Minibinder design against a rhodanese-like domain

The binder covered a surface made of several loops and short helical stretches on a rhodanese-like domain-containing protein from an Alphaproteobacteria bacterium. All structures and binding outcomes here came from prediction, and none was measured.

Target sequence: MTHISTLNTAESLPYAGDVRADDAWQFMKHHVCALIDVRTPKEWSSVGVVDTSDAQSTNILLSLLFDNGVSNPDFATQLAHHVPDKDMPLFFLCKIGGRSARAAALATEMGYHHAYNIAHGFEGIEDSAGLRGTINGWKAEGLPWNMVR

Starting binder, 86 residues in two helices: NLEEEEEELKEKLFILEAQFEVVQREVLRLERRLKEEGGRMSEEEIERIERKIEELMKILEKLQDKIDEVEIELYQVTYRIKRRRR

A model of the two together, with the target as the first chain:
């Protein structure tokens, strides 16, 4: 059983759908799937990463864009290497949900049947003080994460 | 209406991506200069260029945030248009 609640339907998006971070996490705890974090290495080291130690999912760190904005020319090849099973549910994560929507669309073009975008990403939007991780997103929802050592 | 909103978002995205490209070209130019000429530069000159790269990278980060926000809105507007057609 691989049911996941989406905020939208696949017929209207170029990928399987947007999902809430908490719903993605509940799915990851109970089902084999892949988390694809498409942020930059600087973001991983300076902001932290999802902690999947209590999950059934992998945690794949695979940049869509590098720190200087250059596209990763090997993204598609590396994704296929990490997840050869096109029926594997994929959850794409970035800072606020934009890059990861693009990555989910690319994965769908590659033939992945269940490519989801995690709405609001890891950090979410800024609050009135200019801080992230306080309004929405993985951190704000209190979901598990760690600093990379 | 939704179609007008979609077009406005596409135009905004185009402008933001063009701004991103301009700043990105300068970052790449400076990085190349350090690689090719850095051995002939003083430490002070290298530090000045590195600080400039850092400033430009922060501008790219802000532009990327805006691009991401527009793309999220664009997908949602496109979704709503397609729902009406069904």
């Amino acid at each position: 059983m691989t049911h996941i609640s989406t905020l939208n339907t696949a017929e209207s998006l170029p990928y399987a759908g947007d999902v809430r971070a908490d719903d993605a996490w509940q799915f990851m705890k109970h089902h084999v799937c892949a988390l694809i974090d498409v942020r930059t290495p600087k973001e991983w080291s300076s902001v932290g990463v999802v902690d999947t130690s209590d999950a059934q999912s992998t945690n794949i760190l695979l940049s869509l864009l590098f720190d200087n904005g250059v596209s990763n020319p090997d993204f598609a090849t590396q994704l296929a290497h990490h997840v050869p099973d096109k029926d594997m549910p994929l959850f794409f994560l970035c800072k606020i949900g934009g890059r990861s929507a693009r990555a989910a669309a690319l994965a769908t073009e590659m033939g992945y049947h269940h490519a989801y975008n995690i709405a609001h990403g890891f950090e979410g939007i800024e609050d009135s003080a200019g801080l992230r991780g306080t309004i929405n997103g993985w951190k704000a929802e209190g979901l598990p994460w760690n600093m990379v050592r | 209406n939704l179609e007008e909103e979609e077009e406005e978002l596409k135009e905004k995205l185009f402008i933001l991506e063009a701004q991103f490209e301009v700043v990105q070209r300068e970052v790449l130019r400076l990085e190349r200069r350090l690689k090719e000429e850095g051995g002939r530069m003083s430490e002070e000159e290298i530090e000045r260029i590195e600080r400039k790269i850092e400033e430009l990278m922060k501008i790219l980060e802000k532009l990327q945030d805006k691009i991401d926000e527009v793309e999220i809105e664009l997908y949602q507007v496109t979704y709503r248009i397609k729902r009406r057609r069904r």

In the starting model, binder helix 1 lay against the target's N68–V70 loop. Helix 2 ran from that loop past target K95–R102 and on to the target's N-terminal stretch, N8–P14. In each round, a script made mutations in the binder, and the variant was compared with the baseline, the best design up to that point.

Round 1. E31I+E69I replaced glutamates at the edge of the interface, where binder E31 grazed target N68 and binder E69 grazed target I96. The predicted outcome, relative to the baseline, was a large loss. The model could not place the variant with confidence. Such light contacts did not explain this, though isoleucine may have been a poor fit at one of these largely exposed positions.

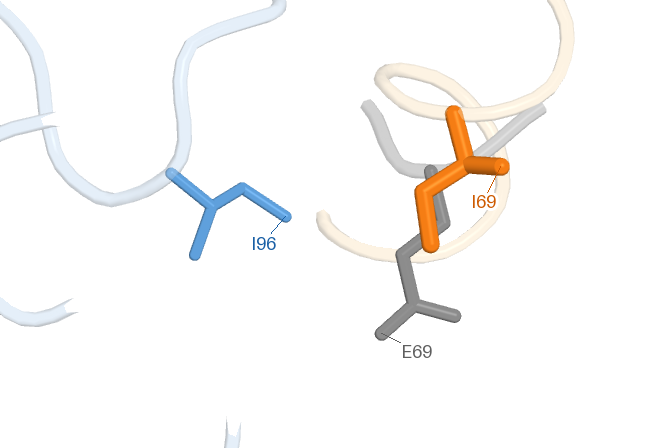
E69I beside target I96, with the old side chain in gray, the new one in orange and the target in blue. In every panel, a dashed line is a polar contact in that particular model; the description keeps to bonds found in a majority of the models.

Round 2. L28Y+E31A changed two residues of helix 1: L28, which rested on target V70, and E31, at the fringe of target N68. It seemed that the pair left predicted affinity far lower. No reliable pose emerged. Tyrosine may have been too bulky for a spot where leucine met valine, but its effect could not be separated from that of E31A.

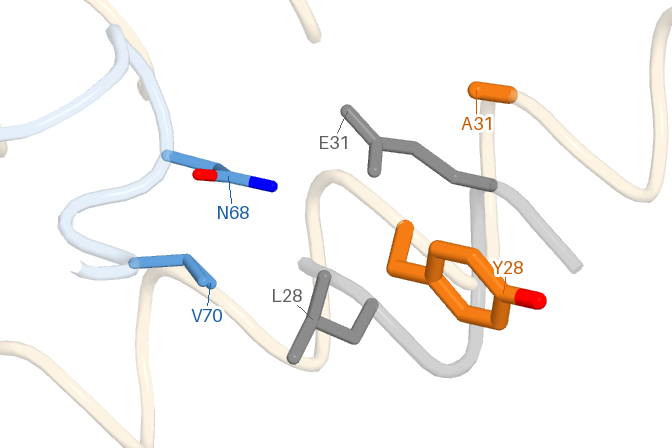
L28Y+E31A with target N68 and V70.

Round 3. Q64L+E71V+T78I made helix 2 more hydrophobic. Binder Q64 had brushed target L65 and R99, binder E71 had formed a salt bridge with target R102, and binder T78 had no lasting contact. By the model's reckoning, the variant was a stronger binder, and it became the baseline. The new L64 settled against target L65 and R99, V71 leaned on target R102, and I78 just reached target S12. Nonpolar contact, including with the carbon stems of the arginines, may have outweighed the lost salt bridge, though no single mutation could be credited. Elsewhere, binder L60, Y79 and R86 lost their contact with target N68, contact with target N8 and salt bridge with target E11, respectively.

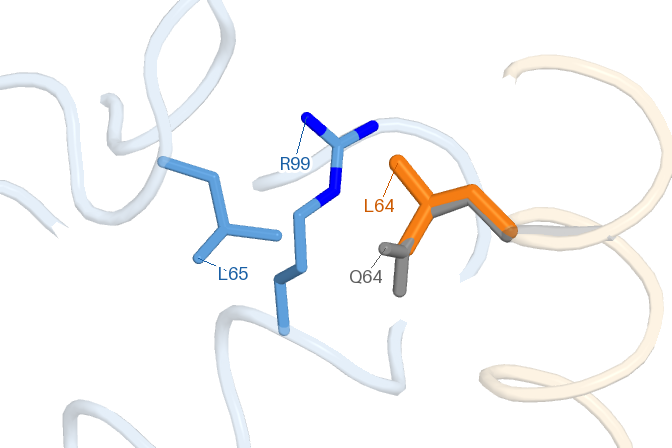
Q64L with target L65 and R99.

Round 4. F20H+Q24V altered the part of helix 1 facing target G69, where F20 lay against the glycine and Q24 hydrogen-bonded to its backbone. Set against the baseline, the variant was predicted to bind tighter, and both mutations were carried forward. H20 and V24 each sat against target G69, and binder L60 regained target N68. Glycine leaves the backbone open to close approach, so smaller side chains may have seated the helix better, even without the hydrogen bond.

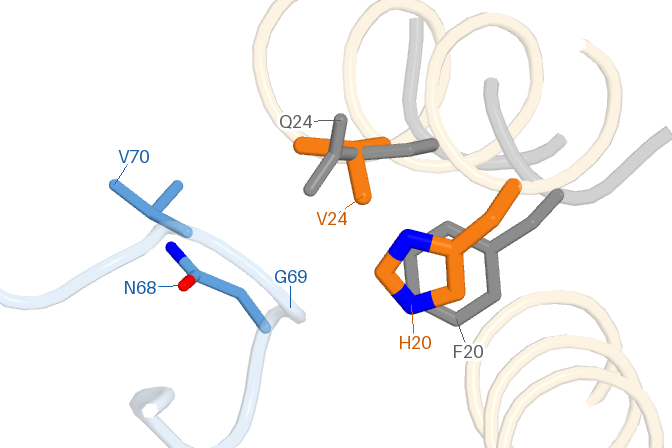
F20H+Q24V with target N68, G69 and V70.

Round 5. E7A+Y75F combined a change at binder E7, away from the target, with removal of the hydroxyl from binder Y75, which lay on target P14, Y15 and A101. The computed outcome was a wash, and the baseline stayed. F75 kept the same partners and A7 had none, suggesting that the ring made the useful contact.

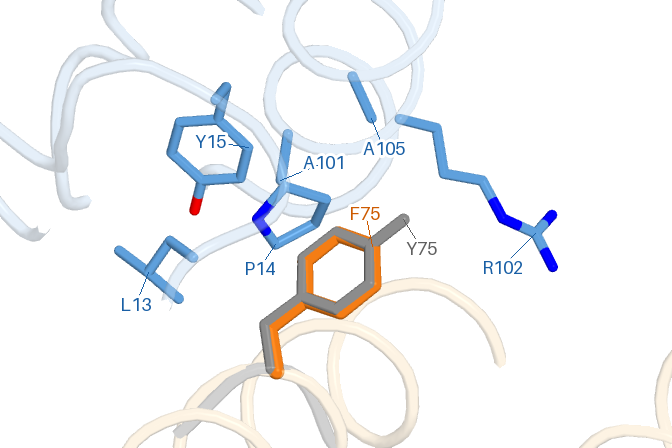
Y75F with target L13, P14, Y15 and A101.

Round 6. L60A+E61W+R83K acted on helix 2, where L60 rested on target N68, E61 formed a salt bridge with target K42, and R83 skimmed target S12. The combination appeared to leave modelled affinity much lower. A60 and K83 no longer held any contact. W61 lay against target T40, D67 and R99 and hydrogen-bonded to the D67 backbone, but these additions apparently failed to make up for the missing leucine contact and charge pair.

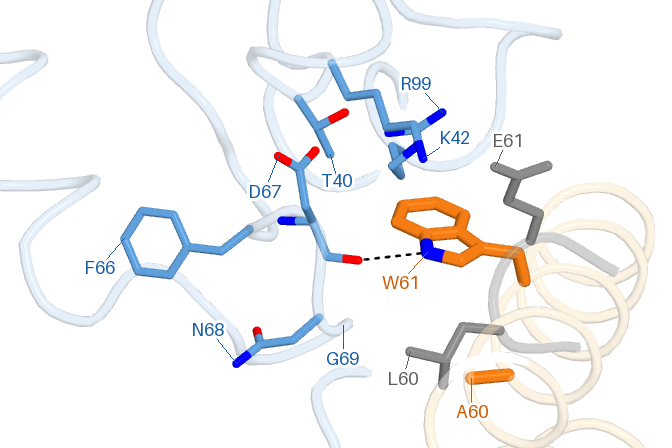
L60A+E61W with target T40, K42, D67, N68 and R99.

Round 7. E17R+V27K+D68N shifted the binder toward positive charge. E17 had been paired with target R102, and V27 had grazed target N68. Binder D68 had nestled against target I96 and G98, with both a salt bridge to target R99 and a hydrogen bond to its backbone. The model rated the variant a far weaker binder and found no dependable pose. A likely reason was that acids facing target arginines had been lost, with R17 possibly adding repulsion.

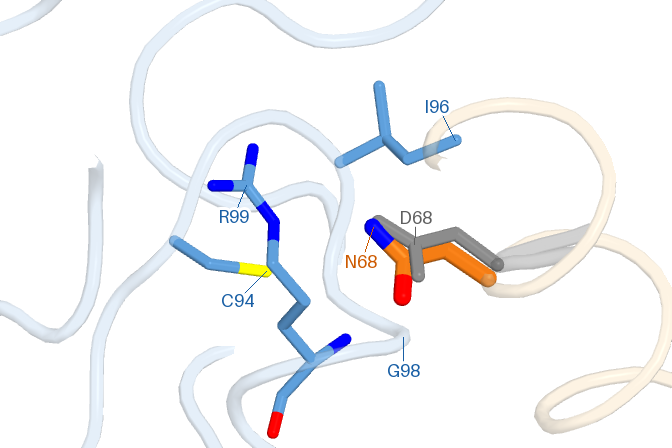
D68N, overlaid on the baseline's pose, with target C94, I96, G98 and R99.

Round 8. L28Y+D68V+I72N replaced the binder's leucine on target V70, its aspartate at target R99, and I72, which covered target I96, G97 and G98. Next to the baseline, the variant was predicted to bind far more weakly. Its placement was uncertain. Valine could not reproduce the aspartate's polar bonds, and asparagine offered less nonpolar surface than isoleucine. L28Y had also been part of the loss in round 2, so any of these could have contributed.

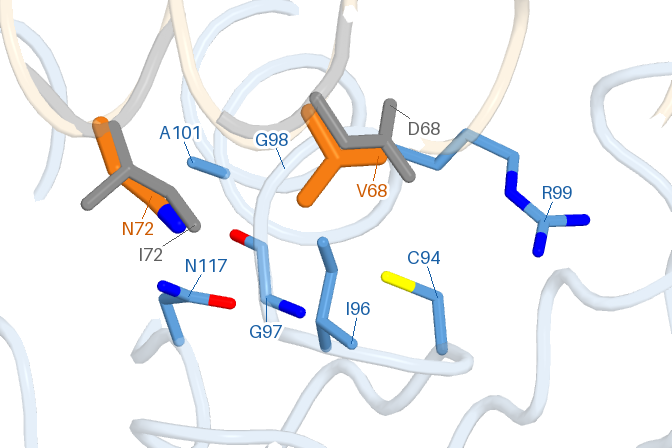
D68V+I72N, overlaid on the baseline's pose, with target I96, G97, G98 and R99.

Round 9. E31M+K82M put methionine in place of binder E31, which brushed target N68, and binder K82, which lay against target S12. The predicted result was neither gain nor loss, so the baseline stood. Each methionine reproduced the old contact. Neither charge seemed necessary, at least when another long, flexible side chain took its place.

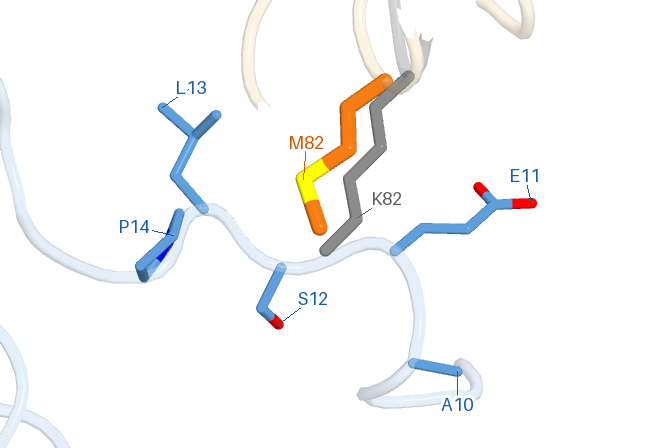
K82M with target E11, S12 and L13.

Round 10. K52R+K82N+R86Q again changed binder K82, on target S12, along with K52 and R86, neither of which had a persistent partner. The mutations seemed to leave predicted affinity higher, and all were kept in a new baseline. N82 stayed against target S12 and added a hydrogen bond to its backbone. Q86 lightly touched target E11 and S12, while R52 stayed clear. A short amide suits exposed backbone, making the new bond a plausible source of the gain, although K82N was not tested alone.

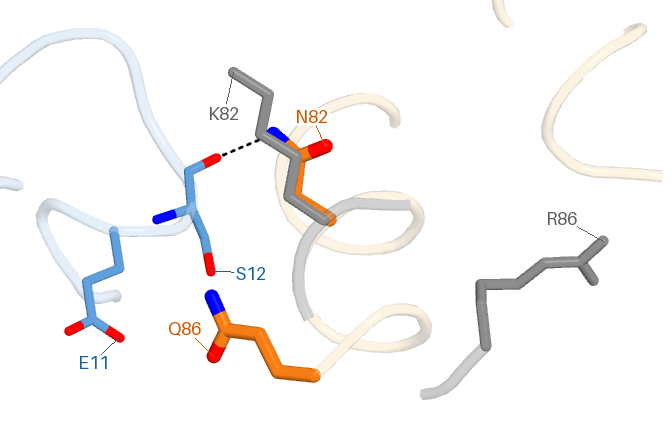
K82N+R86Q with target E11 and S12.

Round 11. K10E+R29K+Y75F changed two helix 1 residues that did not meet the target, plus binder Y75, by then touching target L13, P14, Y15 and A101. By the model's estimate, the variant was about as good a binder as the baseline, which was retained. F75 lost target L13 but held the rest, and E10 and K29 made no contact. The hydroxyl again looked dispensable.

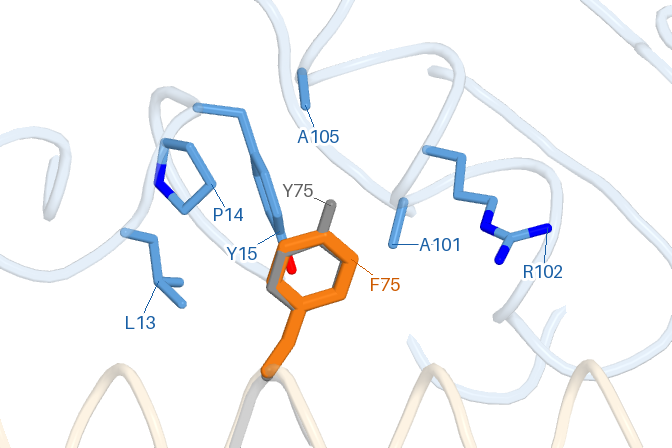
Y75F with target L13, P14, Y15 and A101.

Round 12. E69Q+Y75W+N82A enlarged the binder ring lying on target L13–Y15 and A101, removed the amide bonded to target S12, and neutralized E69 at the edge of target I96. In the computed comparison, the variant bound much more weakly than the baseline. W75 kept only target P14, A82 merely grazed target S12, and binder Y79 lost S12 too. Q69 behaved like the glutamate. Tryptophan may have been too large for the patch, and the missing hydrogen bond may have further loosened this end of the helix.

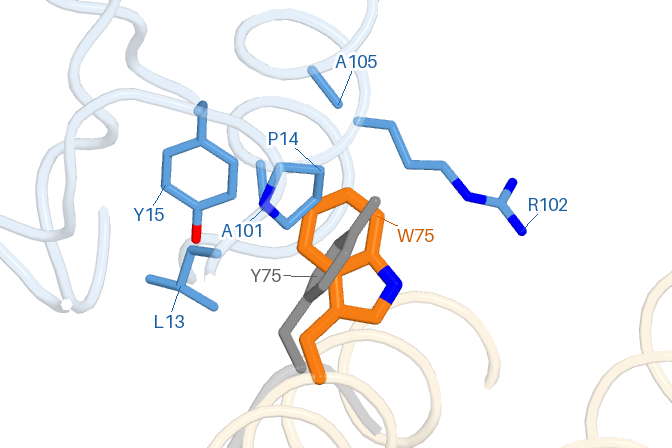
Y75W with target L13, P14, Y15 and A101.

Round 13. K58D+Y75F+R80L removed two positive charges from helix 2, neither in regular contact with the target, and trimmed the tyrosine on target L13–Y15 and A101. The modelled outcome was a draw, and the baseline was unchanged. F75 kept all the tyrosine's partners, D58 just reached target K42, and L80 had no partner. Binder E61 gained a salt bridge with target K95, evidently without net benefit.

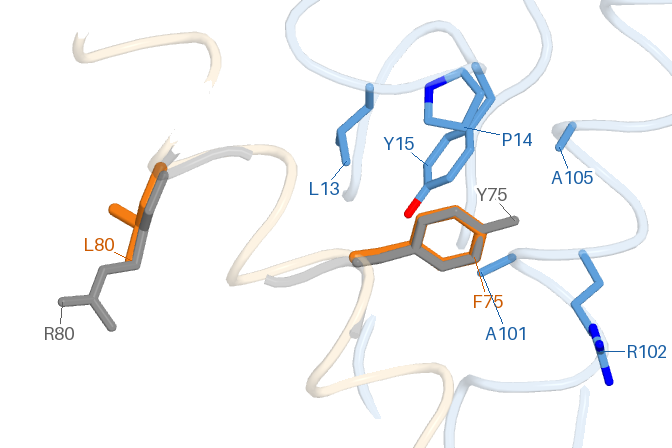
Y75F+R80L with target L13, P14, Y15 and A101.

Round 14. E11A+M57Q+L64Q changed binder E11, which was off the interface, M57, which rested on target D67, and L64, which lay against target L65 and R99. Predicted affinity appeared to stay where it was, and nothing was carried forward. Q57 only brushed target D67 and N68, A11 touched nothing, and Q64 kept the leucine's contacts. Since this reversed Q64L at no evident cost, the gain in round 3 may have owed more to E71V or T78I.

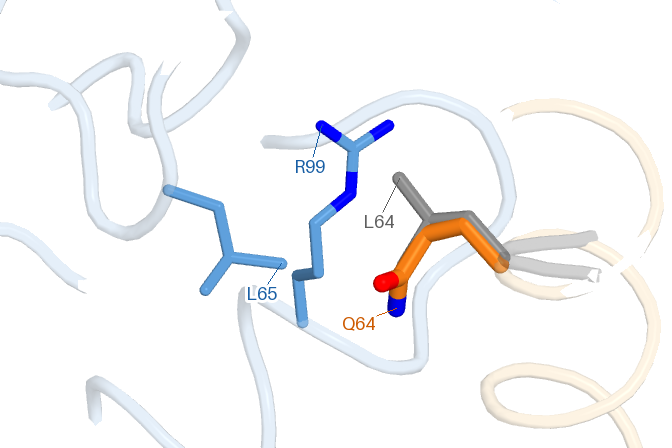
L64Q with target L65 and R99.

Round 15. V24E+E31K+L64V replaced binder V24, on target G69, binder E31, which hydrogen-bonded to target N68 in this baseline, and binder L64, on target L65 and R99. The model judged the variant a much weaker binder. It gave no trustworthy pose. Position 24 had accommodated glutamine and valine, so a charge pressed against the target loop was one suspect. Lysine at 31 or the shorter, branched valine at 64 could also have been responsible.

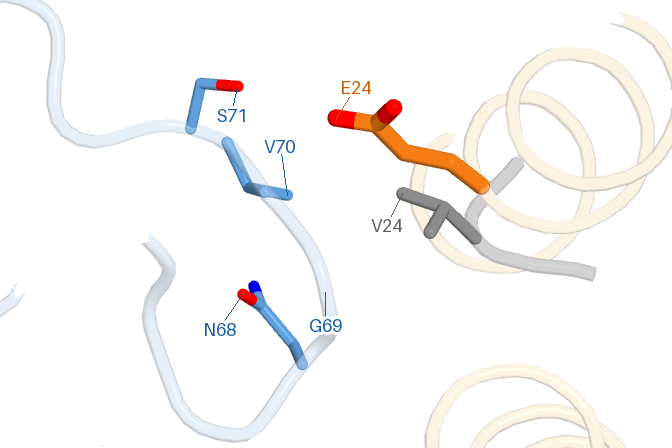
V24E with target N68, G69 and V70.

Round 16. H20N+M57N+V71G shortened the binder side chains lying on target G69, on target D67, and on target G98 and R102, respectively. Between variant and baseline, the variant was predicted to bind far less tightly. N20 only skimmed target N68 and G69, N57 target K42, and G71 target G98. Binder V24 slid from target G69 to N68, and binder L28 and L60 lost their partners, although binder D68 gained contacts with target I96 and R99. The smaller residues probably left the interface underfilled, and glycine may have weakened the helix.

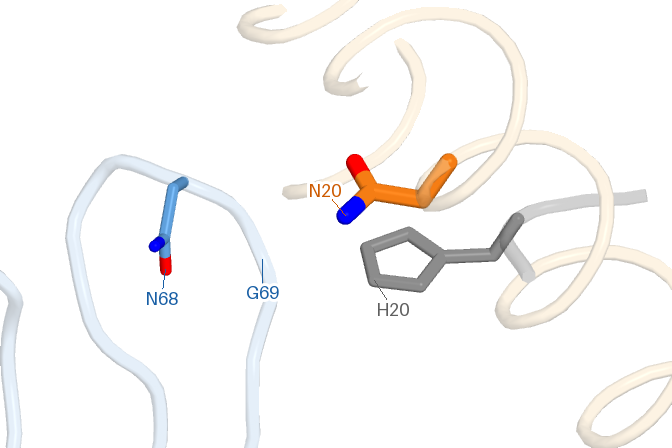
H20N with target N68 and G69.

Round 17. N1G+E26K changed the binder's first residue and a helix 1 glutamate, neither of which engaged the target. The predicted outcome was a tie with the baseline, which stayed. The new residues made no contact either, which probably explained why even a charge reversal was tolerated.

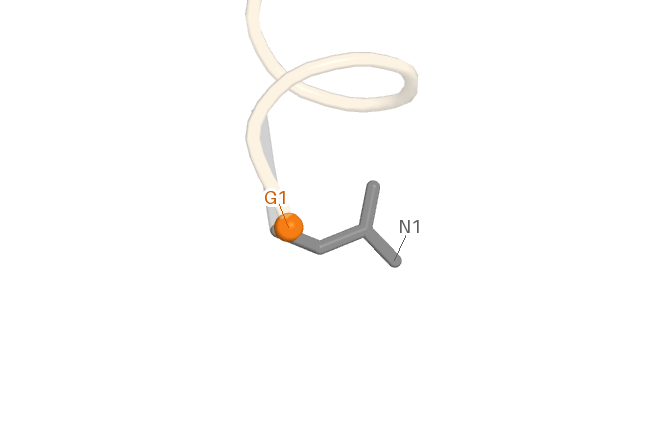
N1G, with no target residue close enough to be drawn.

Round 18. M57F+D68N+Y79R changed binder M57 on target D67, binder D68 at target I96, G98 and R99, and binder Y79, which lay across target N8, S12 and L13. The set seemed to leave expected affinity far lower. The model could not settle on a pose. As in round 7, D68N removed the charge facing target R99, a likely cause, though the added bulk at 57 or the lost ring at 79 may also have mattered.

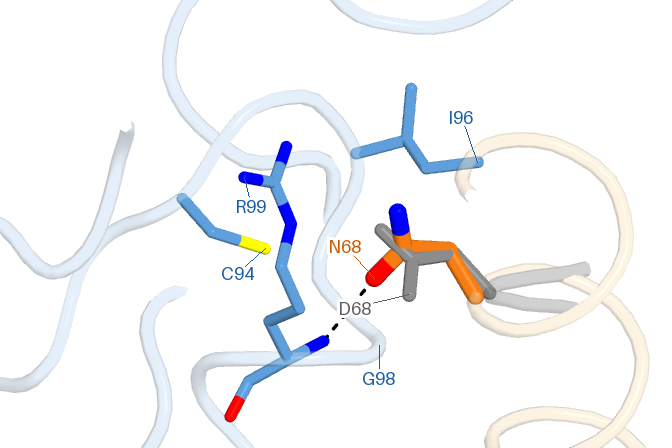
D68N with target C94, I96, G98 and R99.

Round 19. L13I+Y75F made conservative changes at binder L13, which grazed target R102, and binder Y75, on target L13–Y15 and A101. On the model's reading, the variant bound about as well as the baseline and did not replace it. Both new residues kept the old contacts, and binder D68 drew against target R99. The similar shapes apparently served equally well.

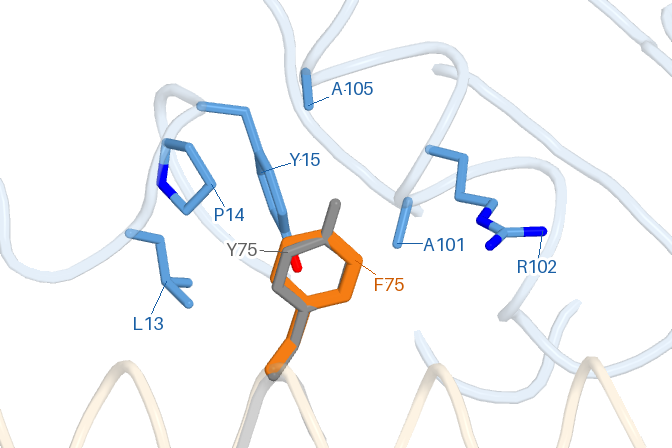
Y75F with target L13, P14, Y15 and A101.

The best design was the round 10 variant, carrying F20H+Q24V+K52R+Q64L+E71V+T78I+K82N+R86Q. It was predicted to bind far better than the starting design, with a confidently modelled interface.

Final binder: NLEEEEEELKEKLFILEAQHEVVVREVLRLERRLKEEGGRMSEEEIERIERRIEELMKILEKLLDKIDEVVIELYQVIYRINRRRQ

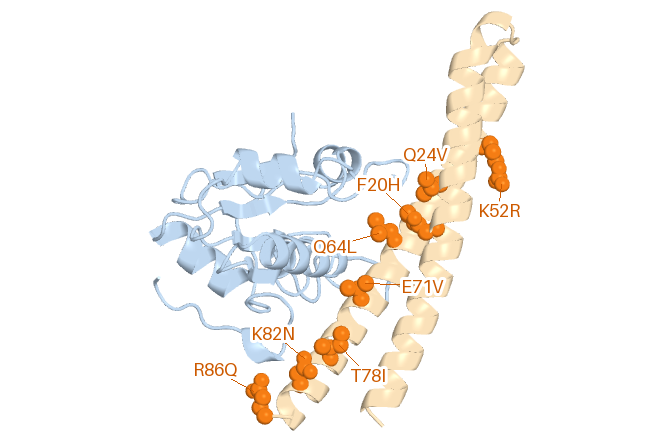
The whole final complex, with the target in pale blue, the binder in pale orange and side chains that differ from the start as orange spheres.

The predictions favored acidic binder residues facing the target's basic ones: D68 at R99, D65 at K95 and R132, E61 at K42, and E17 at R102. The case was strongest for D68, since every variant lacking it lost its pose, though always alongside other mutations. D65 was never varied. Beside these acids, the favored design placed nonpolar V71 and I72 over target I96–G98 and R102, with leucine or glutamine at binder position 64.

At the target's D67–V70 loop, the predictions favored close, mostly uncharged contact from binder H20, V24, L28, M57 and L60, with glutamine tolerated at 57 and glutamate or methionine at 31. At the target's N-terminal stretch, they favored tyrosine or phenylalanine at binder position 75, with Y79 alongside and N82 bonding to the target S12 backbone. Positions away from the target generally tolerated change. The things to avoid, all inferred from combined mutations, were removing the acids at binder 17, 61 or 68, putting a charge at 24, enlarging 28 to tyrosine or 75 to tryptophan, and replacing the contact residues at 20, 57, 60, 71 or 72 with much smaller or short polar ones.